The target is an AsnC family transcriptional regulator from Paracoccaceae: MTTCVYIQLRCKPGTTYKVAEEIALREIHSELYSTSGEYDLLMKLYIPGDADVGKYINENLLSIPGIERSLTTITFKAF

The starting antibody Fv, its heavy (HC) and light (LC) chains each numbered sequentially: VH: EVQLQQSGADLVKPGASVKLSCTASGFTSNNFVIHWVKQRPEQGLEWIGRILVGYGLTKYDPKFQGKATITTDTSSNTAYLQLSSLTSEDTAVYYCASKAHHQPLFFAYWGQGTSVTVSS VL: DIQMTQSPASLSASVGETVTITCRASGNIYGNLAWYQQKQGKSPQLLVYSASNLADGVPSRFSGSGSGTQYSLKINSLQPEDFGSYYCQHMNADLTTFGGGTKLEIK

Backbone model:
């Protein structure tokens, strides 16, 4: 069973596309978009159901150079 | 449906190089990842590396640094595996593989395999 | 780096028996483990993903289980078409690691 999670990423100036390319190479996302506003990228991903969400994200995403901030939204029920 | 078609078998001499191909169809985007996997006769599977076809970005297992070079031709949705300075240890079947678009990190699709035989 | 230790390396069993193949990870992999079947002369095929989910079309006699560092593939009521090699696999964002494999031979 997997948990659907949305993550917004704020990247260092000039690094957004490099961060996006690395996410794509790692294949951890279901969807990935560049966005306007306070954040630069919006990502949807599925996390294995028995995983520690914070540790999973830290190990698989936050090691990428260029990420300044992240905001994770954990989903519970789809309608 | 995603299909991966690999190039035909090769018989090569020690010290030479070989370039294998894997052509993908059925992806909805040009930004997909192809993985390469080695299997020596009567032995297990070894991951070589991967390439993001749209951008050409690669990652390799450290054991294959210097031996393997993965490249791409985005106009034909083809990934290539080049093996250099061939020895008998390079005799193997080589597979390309990819995951389903939105699934966890596991290989749903495999090519048919390409046999490389290095003979003196 | 996570290392995967798969056991046994080979196994002989009769049709109708139940067999269990195990994989041990050198550290917690949080259920990020798949099982593949490879029949002689064929490409590997996905059996189980995320430790316990059967891939589409896989018979219910196959089941995966485990957590943390210990994972198992169980085959109930072994059939003649089940012989071949089995591999566990862990993938994270950087690397992919396969277990050493289990050759299952039908007596």
């Amino acid at each position: 069973m997997t948990t659907c999670v949305y993550i917004q990423l704020r990247c260092k100036p000039g690094t957004t596309y490099k961060v996006a390319e690395e996410i794509a190479l790692r294949e951890i996302h279901s969807e990935l978009y560049s966005t306007s506003g306070e954040y630069d990228l919006l990502m949807k991903l599925y996390i294995p159901g028995d995983a520690d969400v914070g540790k999973y994200i830290n190990e698989n995403l936050l090691s990428i150079p260029g990420i300044e901030r992240s905001l994770t939204t954990i989903t519970f029920k789809a309608f | 449906e995603v299909q991966l078609q690999q190039s035909g078998a090769d018989l090569v001499k020690p010290g030479a190089s070989v370039k294998l191909s894997c052509t993908a169809s059925g992806f909805t985007s040009n930004n997909f990842v192809i993985h390469w996997v080695k299997q020596r006769p009567e032995q297990g599977l070894e991951w070589i590396g991967r390439i993001l076809v749209g951008y050409g970005l690669t990652k390799y297992d450290p054991k294959f640094q210097g031996k393997a070079t993965i490249t791409t031709d985005t106009s034909s949705n083809t990934a290539y595996l080049q093996l250099s300075s061939l020895t008998s240890e390079d005799t193997a079947v080589y597979y390309c593989a990819s995951k389903a678009h939105h699934q966890p990190l596991f290989f749903a699709y495999w090519g048919q395999g390409t046999s490389v035989t290095v003979s003196s | 780096d996570i290392q995967m230790t798969q056991s046994p390396a080979s196994l002989s069993a009769s049709v109708g028996e139940t067999v269990t193949i195990t994989c041990r990870a050198s550290g917690n992999i949080y259920g990020n483990l798949a099982w593949y079947q490879q029949k002689q002369g064929k490409s590997p095929q996905l059996l189980v993903y995320s430790a316990s989910n059967l891939a589409d079309g896989v018979p219910s006699r196959f089941s995966g289980s485990g957590s943390g560092t210990q994972y198992s593939l169980k085959i109930n009521s072994l059939q003649p078409e089940d012989f071949g090699s089995y591999y566990c696999q862990h993938m994270n964002a950087d690397l992919t690691t396969f277990g050493g494999g289990t050759k299952l031979e039908i007596k």

All structures and outcomes here come from computation, not experiment.

## Round 1: HC I51F, LC D94E

HC I51 only grazes target L25, as LC D94 does target R26. Together, HC I51F and LC D94E render the binder less sticky in the prediction, so the starting design remains the baseline. No reliable pose emerges to explain why.

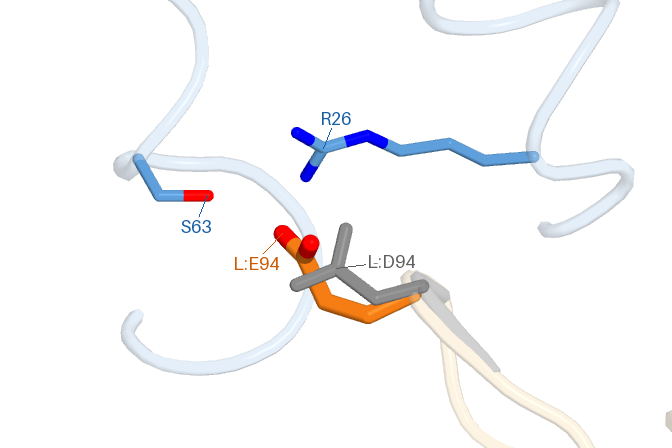
LC D94E is overlaid on the earlier pose near target R26 and S63 (old side chain gray, new orange, target blue). Only one of the repeated predictions is pictured each time, with dashes for its possible hydrogen bonds; the text goes by what most predictions agree on, which may be fewer bonds.

## Round 2: LC Y30D, LC D94N

LC Y30 lies against target A51 and K55, hydrogen bonding to the lysine, while LC D94 brushes target R26. Following LC Y30D and D94N, the complex is predicted to be about equally stable, and the baseline stays. The pose is uncertain, but the tyrosine may be dispensable.

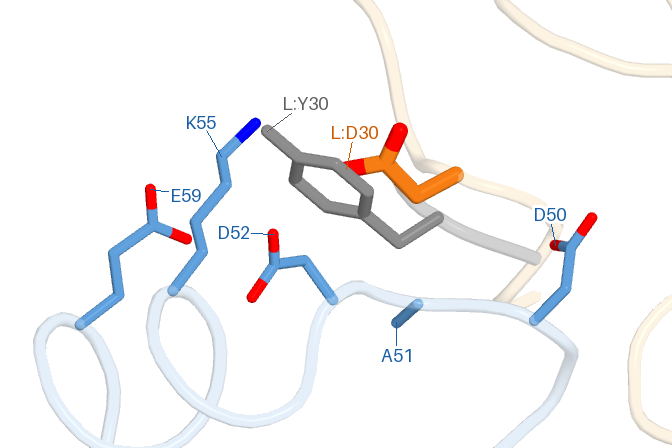
LC Y30D is shown with target D50, A51 and K55.

## Round 3: HC R50Y, HC Y55N

In CDR-H2, HC R50 rests on target L25 and hydrogen bonds to its backbone, while HC Y55 meets target E21. The binder bearing HC R50Y and Y55N is expected to stick worse than the baseline. Its contacts are unresolved, though tyrosine may be unable to reproduce arginine's bond.

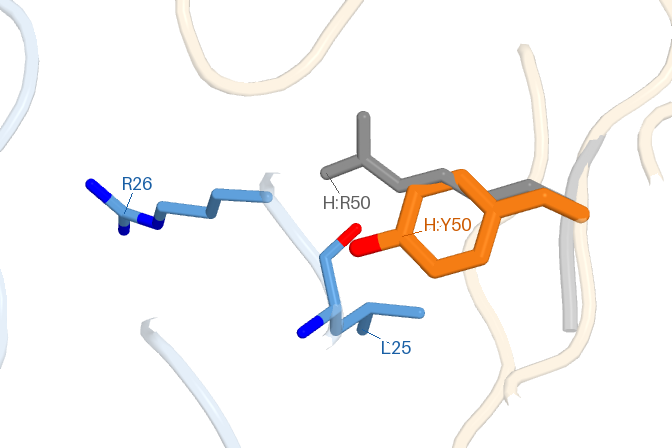
HC R50Y is overlaid on the earlier pose beside target L25 and R26.

## Round 4: HC R50F, HC L52F

Phenylalanines replace HC R50, which bonds to target L25, and HC L52, which touches target A24. They render the modelled binder less sticky. There is no dependable pose, but phenylalanine's side chain cannot donate a hydrogen bond, and two rings may crowd the target helix.

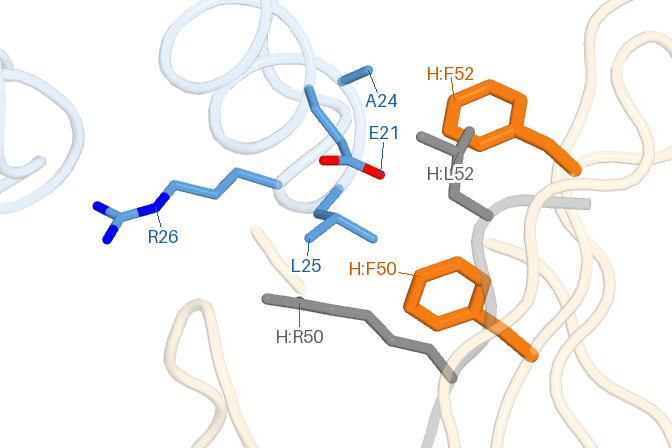
HC R50F and L52F appear with target E21, A24 and L25.

## Round 5: HC Y55L, HC P104I

HC Y55 leans on target E21, and HC P104 in CDR-H3 skims target T2. Following HC Y55L and P104I, computed stability is about unchanged, and neither is kept. Leucine preserves the E21 contact, suggesting that a ring is unnecessary, while isoleucine finds no consistent partner. Elsewhere, HC K99 gains a salt bridge to target E27.

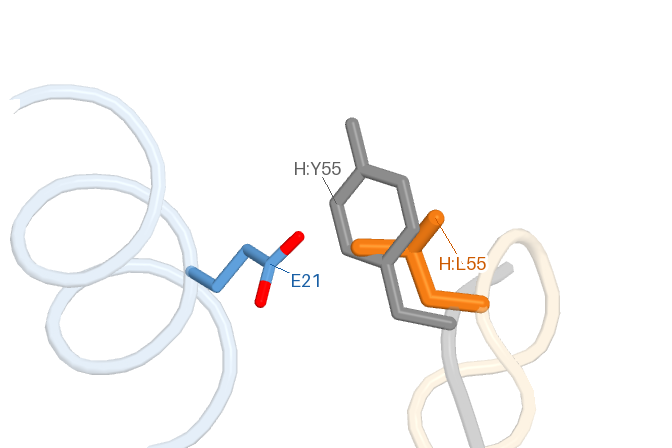
HC Y55L is shown beside target E21.

## Round 6: HC L52I, LC G31S

HC L52 contacts target A24, whereas LC G31 hardly reaches target D50. With HC L52I and LC G31S, the binder is predicted to stick worse than the baseline. Isoleucine's branching may fit the helix poorly, but the pose is uncertain and either substitution could be responsible.

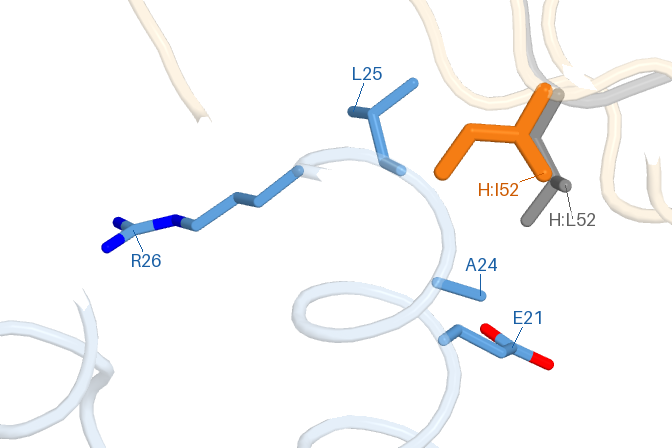
HC L52I is overlaid on the earlier pose near target E21, A24 and L25.

## Round 7: HC Y55N, HC L105Q

HC Y55 sits against target E21, and HC L105 grazes target E27. HC Y55N and L105Q leave the modelled binder about as sticky as before and are not retained. No trustworthy pose results, but tolerance of Y55N here points toward R50Y as the problem in round 3.

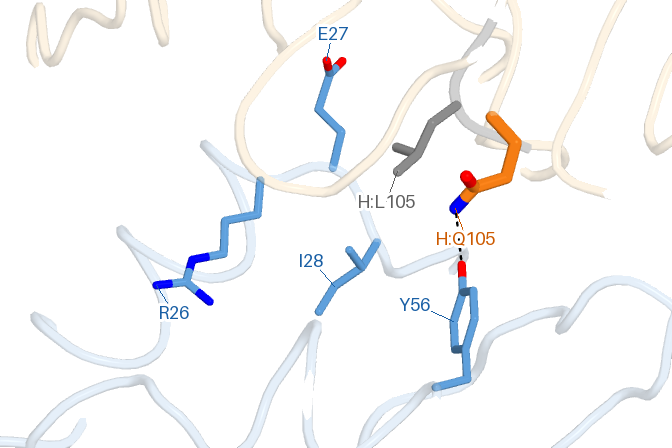
HC L105Q appears with target R26, E27, I28 and Y56.

## Round 8: HC V33I, LC N32D

HC V33 in CDR-H1 nestles against target L25 and E27, while LC N32 brushes target P48 and Y56. Following HC V33I and LC N32D, the complex is predicted to be less stable. Without a reliable pose, crowding by isoleucine and a poorly placed charge both remain possible.

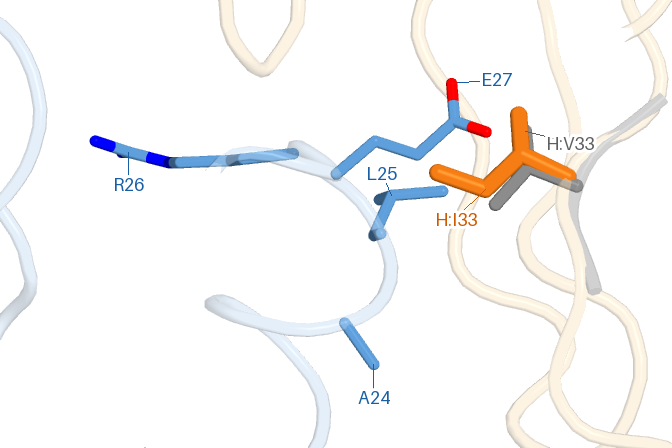
HC V33I is overlaid on the earlier pose near target L25 and E27.

## Round 9: HC K99R, HC H101E

In CDR-H3, HC K99 contacts target E27 and hydrogen bonds to its backbone, while HC H101 skims target H29 and S30. The binder bearing HC K99R and H101E is predicted to stick far better and becomes the baseline.

HC R99 forms a salt bridge with target E27 and hydrogen bonds to both the backbone and side chain of target H29. HC E101 has no lasting contact, and HC L52 picks up target L25. Arginine's broad guanidinium group can engage several acceptors along this target loop, which plausibly explains the gain, although neither substitution is tested alone.

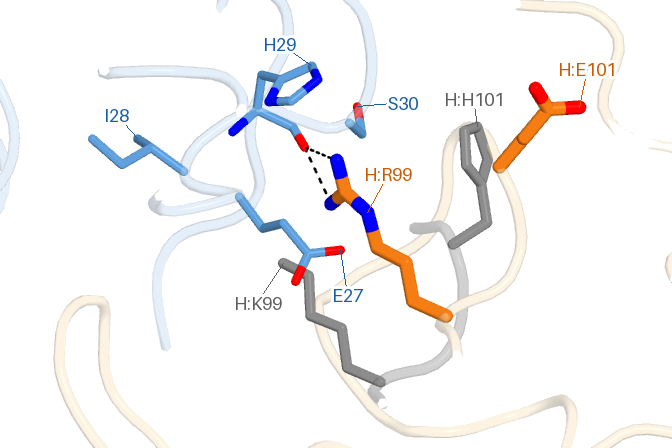
HC K99R and H101E are shown with target E27, I28, H29 and S30.

## Round 10: HC L52R, HC Y55R

HC L52 now covers target E21, A24 and L25, and HC Y55 also meets E21. Changing both to arginine renders the binder far less sticky in the prediction. No credible pose emerges. Despite the nearby glutamate, long charged side chains probably suit the nonpolar patch at target A24 and L25 badly.

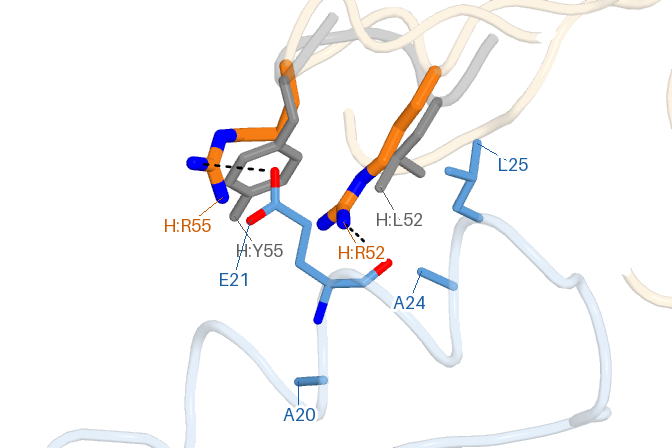
HC L52R and Y55R appear with target E21, A24 and L25.

## Round 11: HC Y55S, LC D94H

HC Y55 rests on target E21, while LC D94 now lacks a regular partner. Following HC Y55S and LC D94H, the modelled complex is more stable, and both join the baseline.

Serine only grazes target E21, and histidine lightly touches target R26, E59 and S63. Hydrogen bonds appear between HC R99 and the target E27 backbone, and between the LC A93 backbone and target N60. The benefit may therefore be indirect, with neighbors settling into better positions.

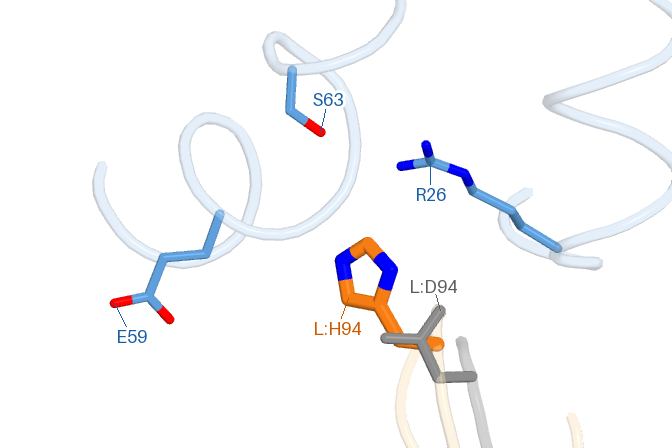
LC D94H is shown with target R26, E59 and S63.

## Round 12: HC P104W, LC N32L

HC P104 contacts target Y46, and LC N32 contacts target P48. The binder bearing HC P104W and LC N32L is expected to stick about as well as the baseline, which stays. Tryptophan spreads across target T2, Y46, I47 and P48, and leucine keeps the P48 contact. Wider contact evidently need not improve a design.

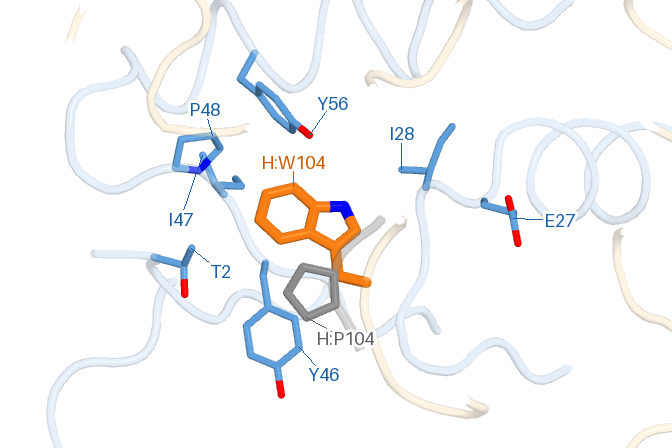
HC P104W appears with target T2, Y46, I47 and P48.

## Round 13: HC P104D, LC S52R

HC P104 lies against target Y46, and LC S52 in CDR-L2 brushes target M1. HC P104D and LC S52R render the modelled binder less sticky. Aspartate loses the Y46 contact, and arginine still scarcely reaches M1. Since isoleucine at HC 104 was tolerated without steady contact, charge may matter more than lost packing.

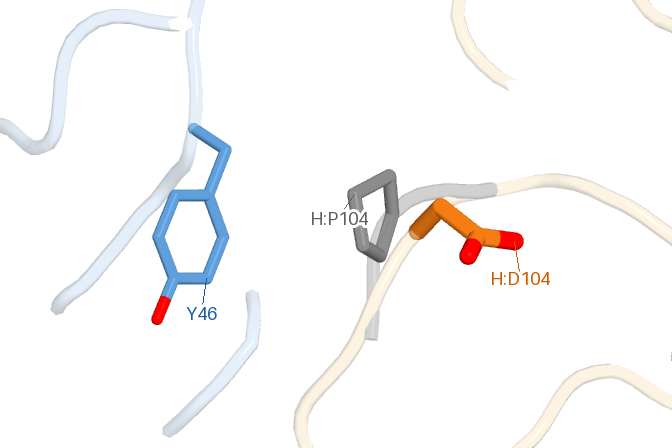
HC P104D is shown with target Y46.

## Round 14: HC R99H, LC Y30S

HC R99 bonds to target E27 and H29, while LC Y30 touches target A51 and K55. Following HC R99H and LC Y30S, the complex is predicted to be far less stable. The pose is unresolved, but since LC Y30 was replaceable in round 2, suspicion falls on histidine, which is shorter than arginine and mostly uncharged.

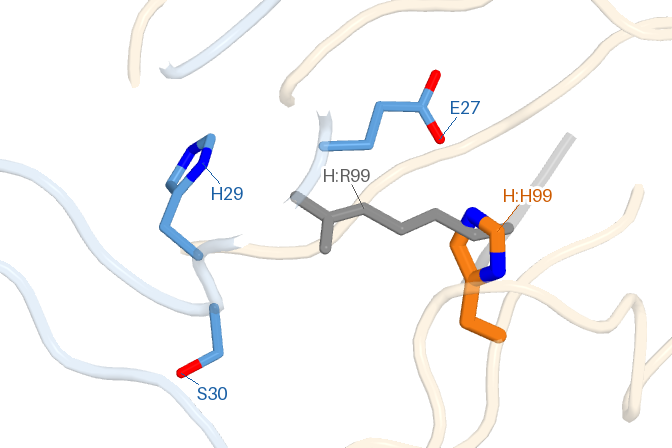
HC R99H appears with target E27, H29 and S30.

## Round 15: LC M91A, LC N92D

In CDR-L3, LC M91 makes no sustained target contact, and LC N92 skims target N60. The binder bearing LC M91A and N92D is predicted to stick better, and both are carried forward.

Alanine has no regular partner either, and aspartate only grazes target R26 and N60. Elsewhere, the HC H102 backbone bonds to target S30, HC P104 meets target I28, and HC S55 settles on target E21. Some contacts disappear, including the bond from LC Y30 to target K55. A smaller LC 91 may let CDR-H3 shift, and aspartate may complement target R26, but these effects cannot be separated.

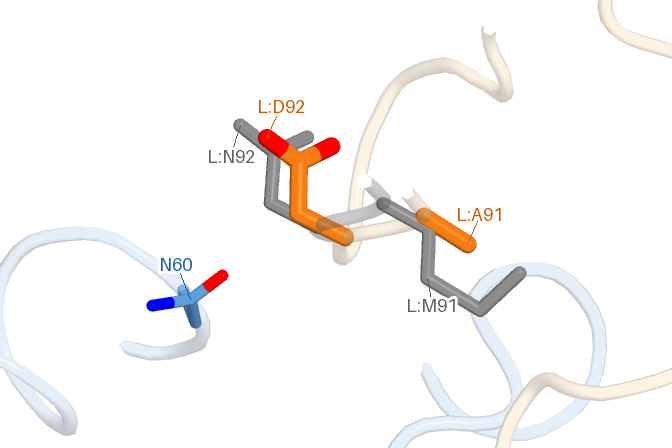
LC N92D and M91A are shown with target N60.

## Round 16: LC L33V, LC T96S

Neither LC L33 nor LC T96 consistently touches the target. LC L33V and T96S leave predicted stickiness about the same and are not kept. The smaller replacements also lack steady contacts, which probably explains the result.

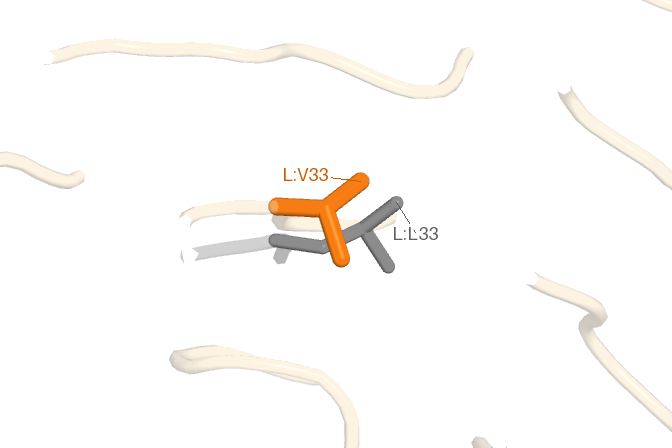
LC L33V is shown with no target residue close enough to draw.

## Round 17: HC S55K, HC L105I

HC S55 touches target E21, while HC L105 rests on target I28 and shares a backbone-to-backbone hydrogen bond with target E27. Following HC S55K and L105I, the computed complex is less stable.

Lysine gains a salt bridge to target E21. Isoleucine touches target E27 but loses the backbone bond and the I28 contact. HC R99 also loses a bond to target H29, and HC P104 leaves target I28. Loosening the hold on this loop likely outweighs the new charge pair.

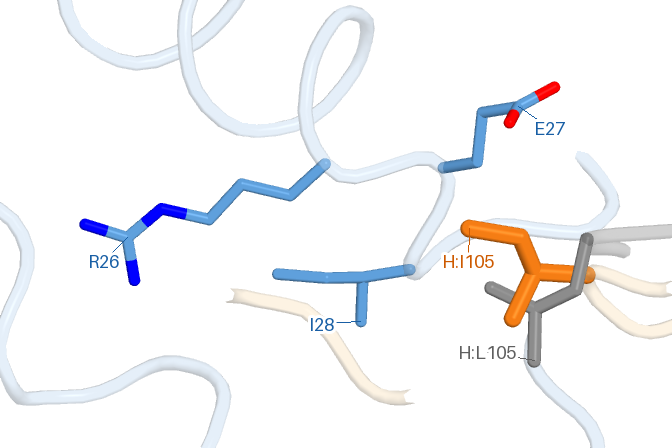
HC L105I appears with target R26, E27 and I28.

## Round 18: HC S29N, HC G54S

HC S29 and G54 have no persistent target contacts. The binder bearing HC S29N and G54S is expected to stick about as well as the baseline, so neither is adopted. The new residues remain uninvolved, and a hydrogen bond gained between LC H94 and the target E59 backbone brings no evident benefit.

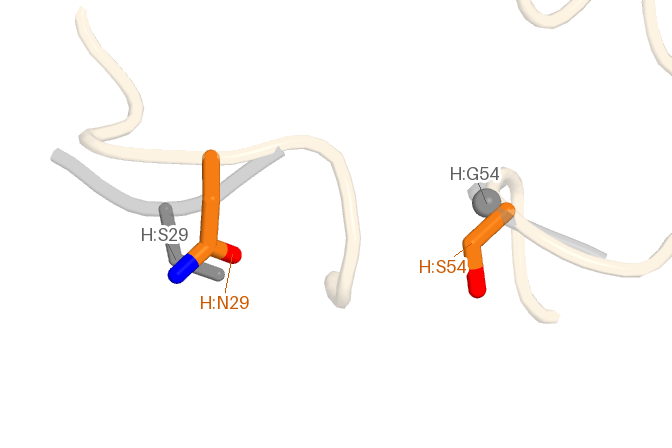
HC S29N and G54S are shown with no target residue close enough to draw.

## What this target wants from a binder

The best design comes from round 15 and is predicted to bind far better than the start. It carries HC Y55S, K99R and H101E with LC M91A, N92D and D94H: VH: EVQLQQSGADLVKPGASVKLSCTASGFTSNNFVIHWVKQRPEQGLEWIGRILVGSGLTKYDPKFQGKATITTDTSSNTAYLQLSSLTSEDTAVYYCASRAEHQPLFFAYWGQGTSVTVSS VL: DIQMTQSPASLSASVGETVTITCRASGNIYGNLAWYQQKQGKSPQLLVYSASNLADGVPSRFSGSGSGTQYSLKINSLQPEDFGSYYCQHADAHLTTFGGGTKLEIK

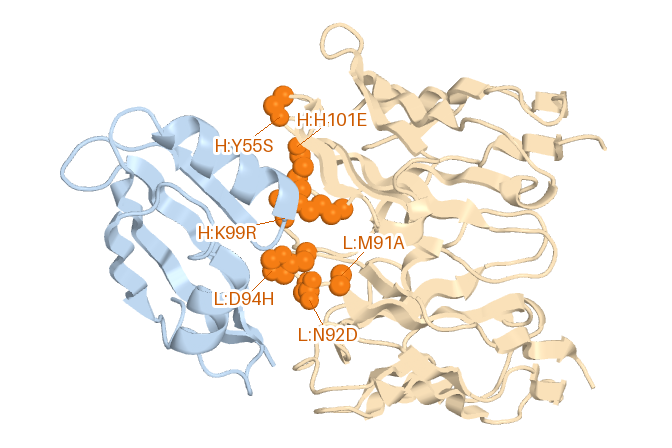
The final complex shows the target in pale blue and the binder in pale orange, with changed side chains as orange spheres.

The predictions favor a firm hold on the target loop from E27 to H29. Arginine at HC 99 supplies positive charge and hydrogen bond donors, HC H35 bonds to target E27, and HC P104 and L105 give target I28 nonpolar partners. HC H102 extends the bonding to target S30.

Against the helix bearing target E21, A24 and L25, they favor modest aliphatic side chains at HC V33, L52 and L57, with HC R50 bonding to the backbone. Serine suffices at HC 55. LC Y30 lies over target P48, D50 and A51, and the small LC A93 fits against target R26 and N60.

Because substitutions come in pairs, the cautions are tentative. The predictions disfavor histidine at HC 99, aromatics at HC 50, replacing HC L52, positive charge at HC 55, aspartate at HC 104, and isoleucine at HC 33 or 105. Above all, they favor preserving the bonds to the central loop over adding contacts at the rim.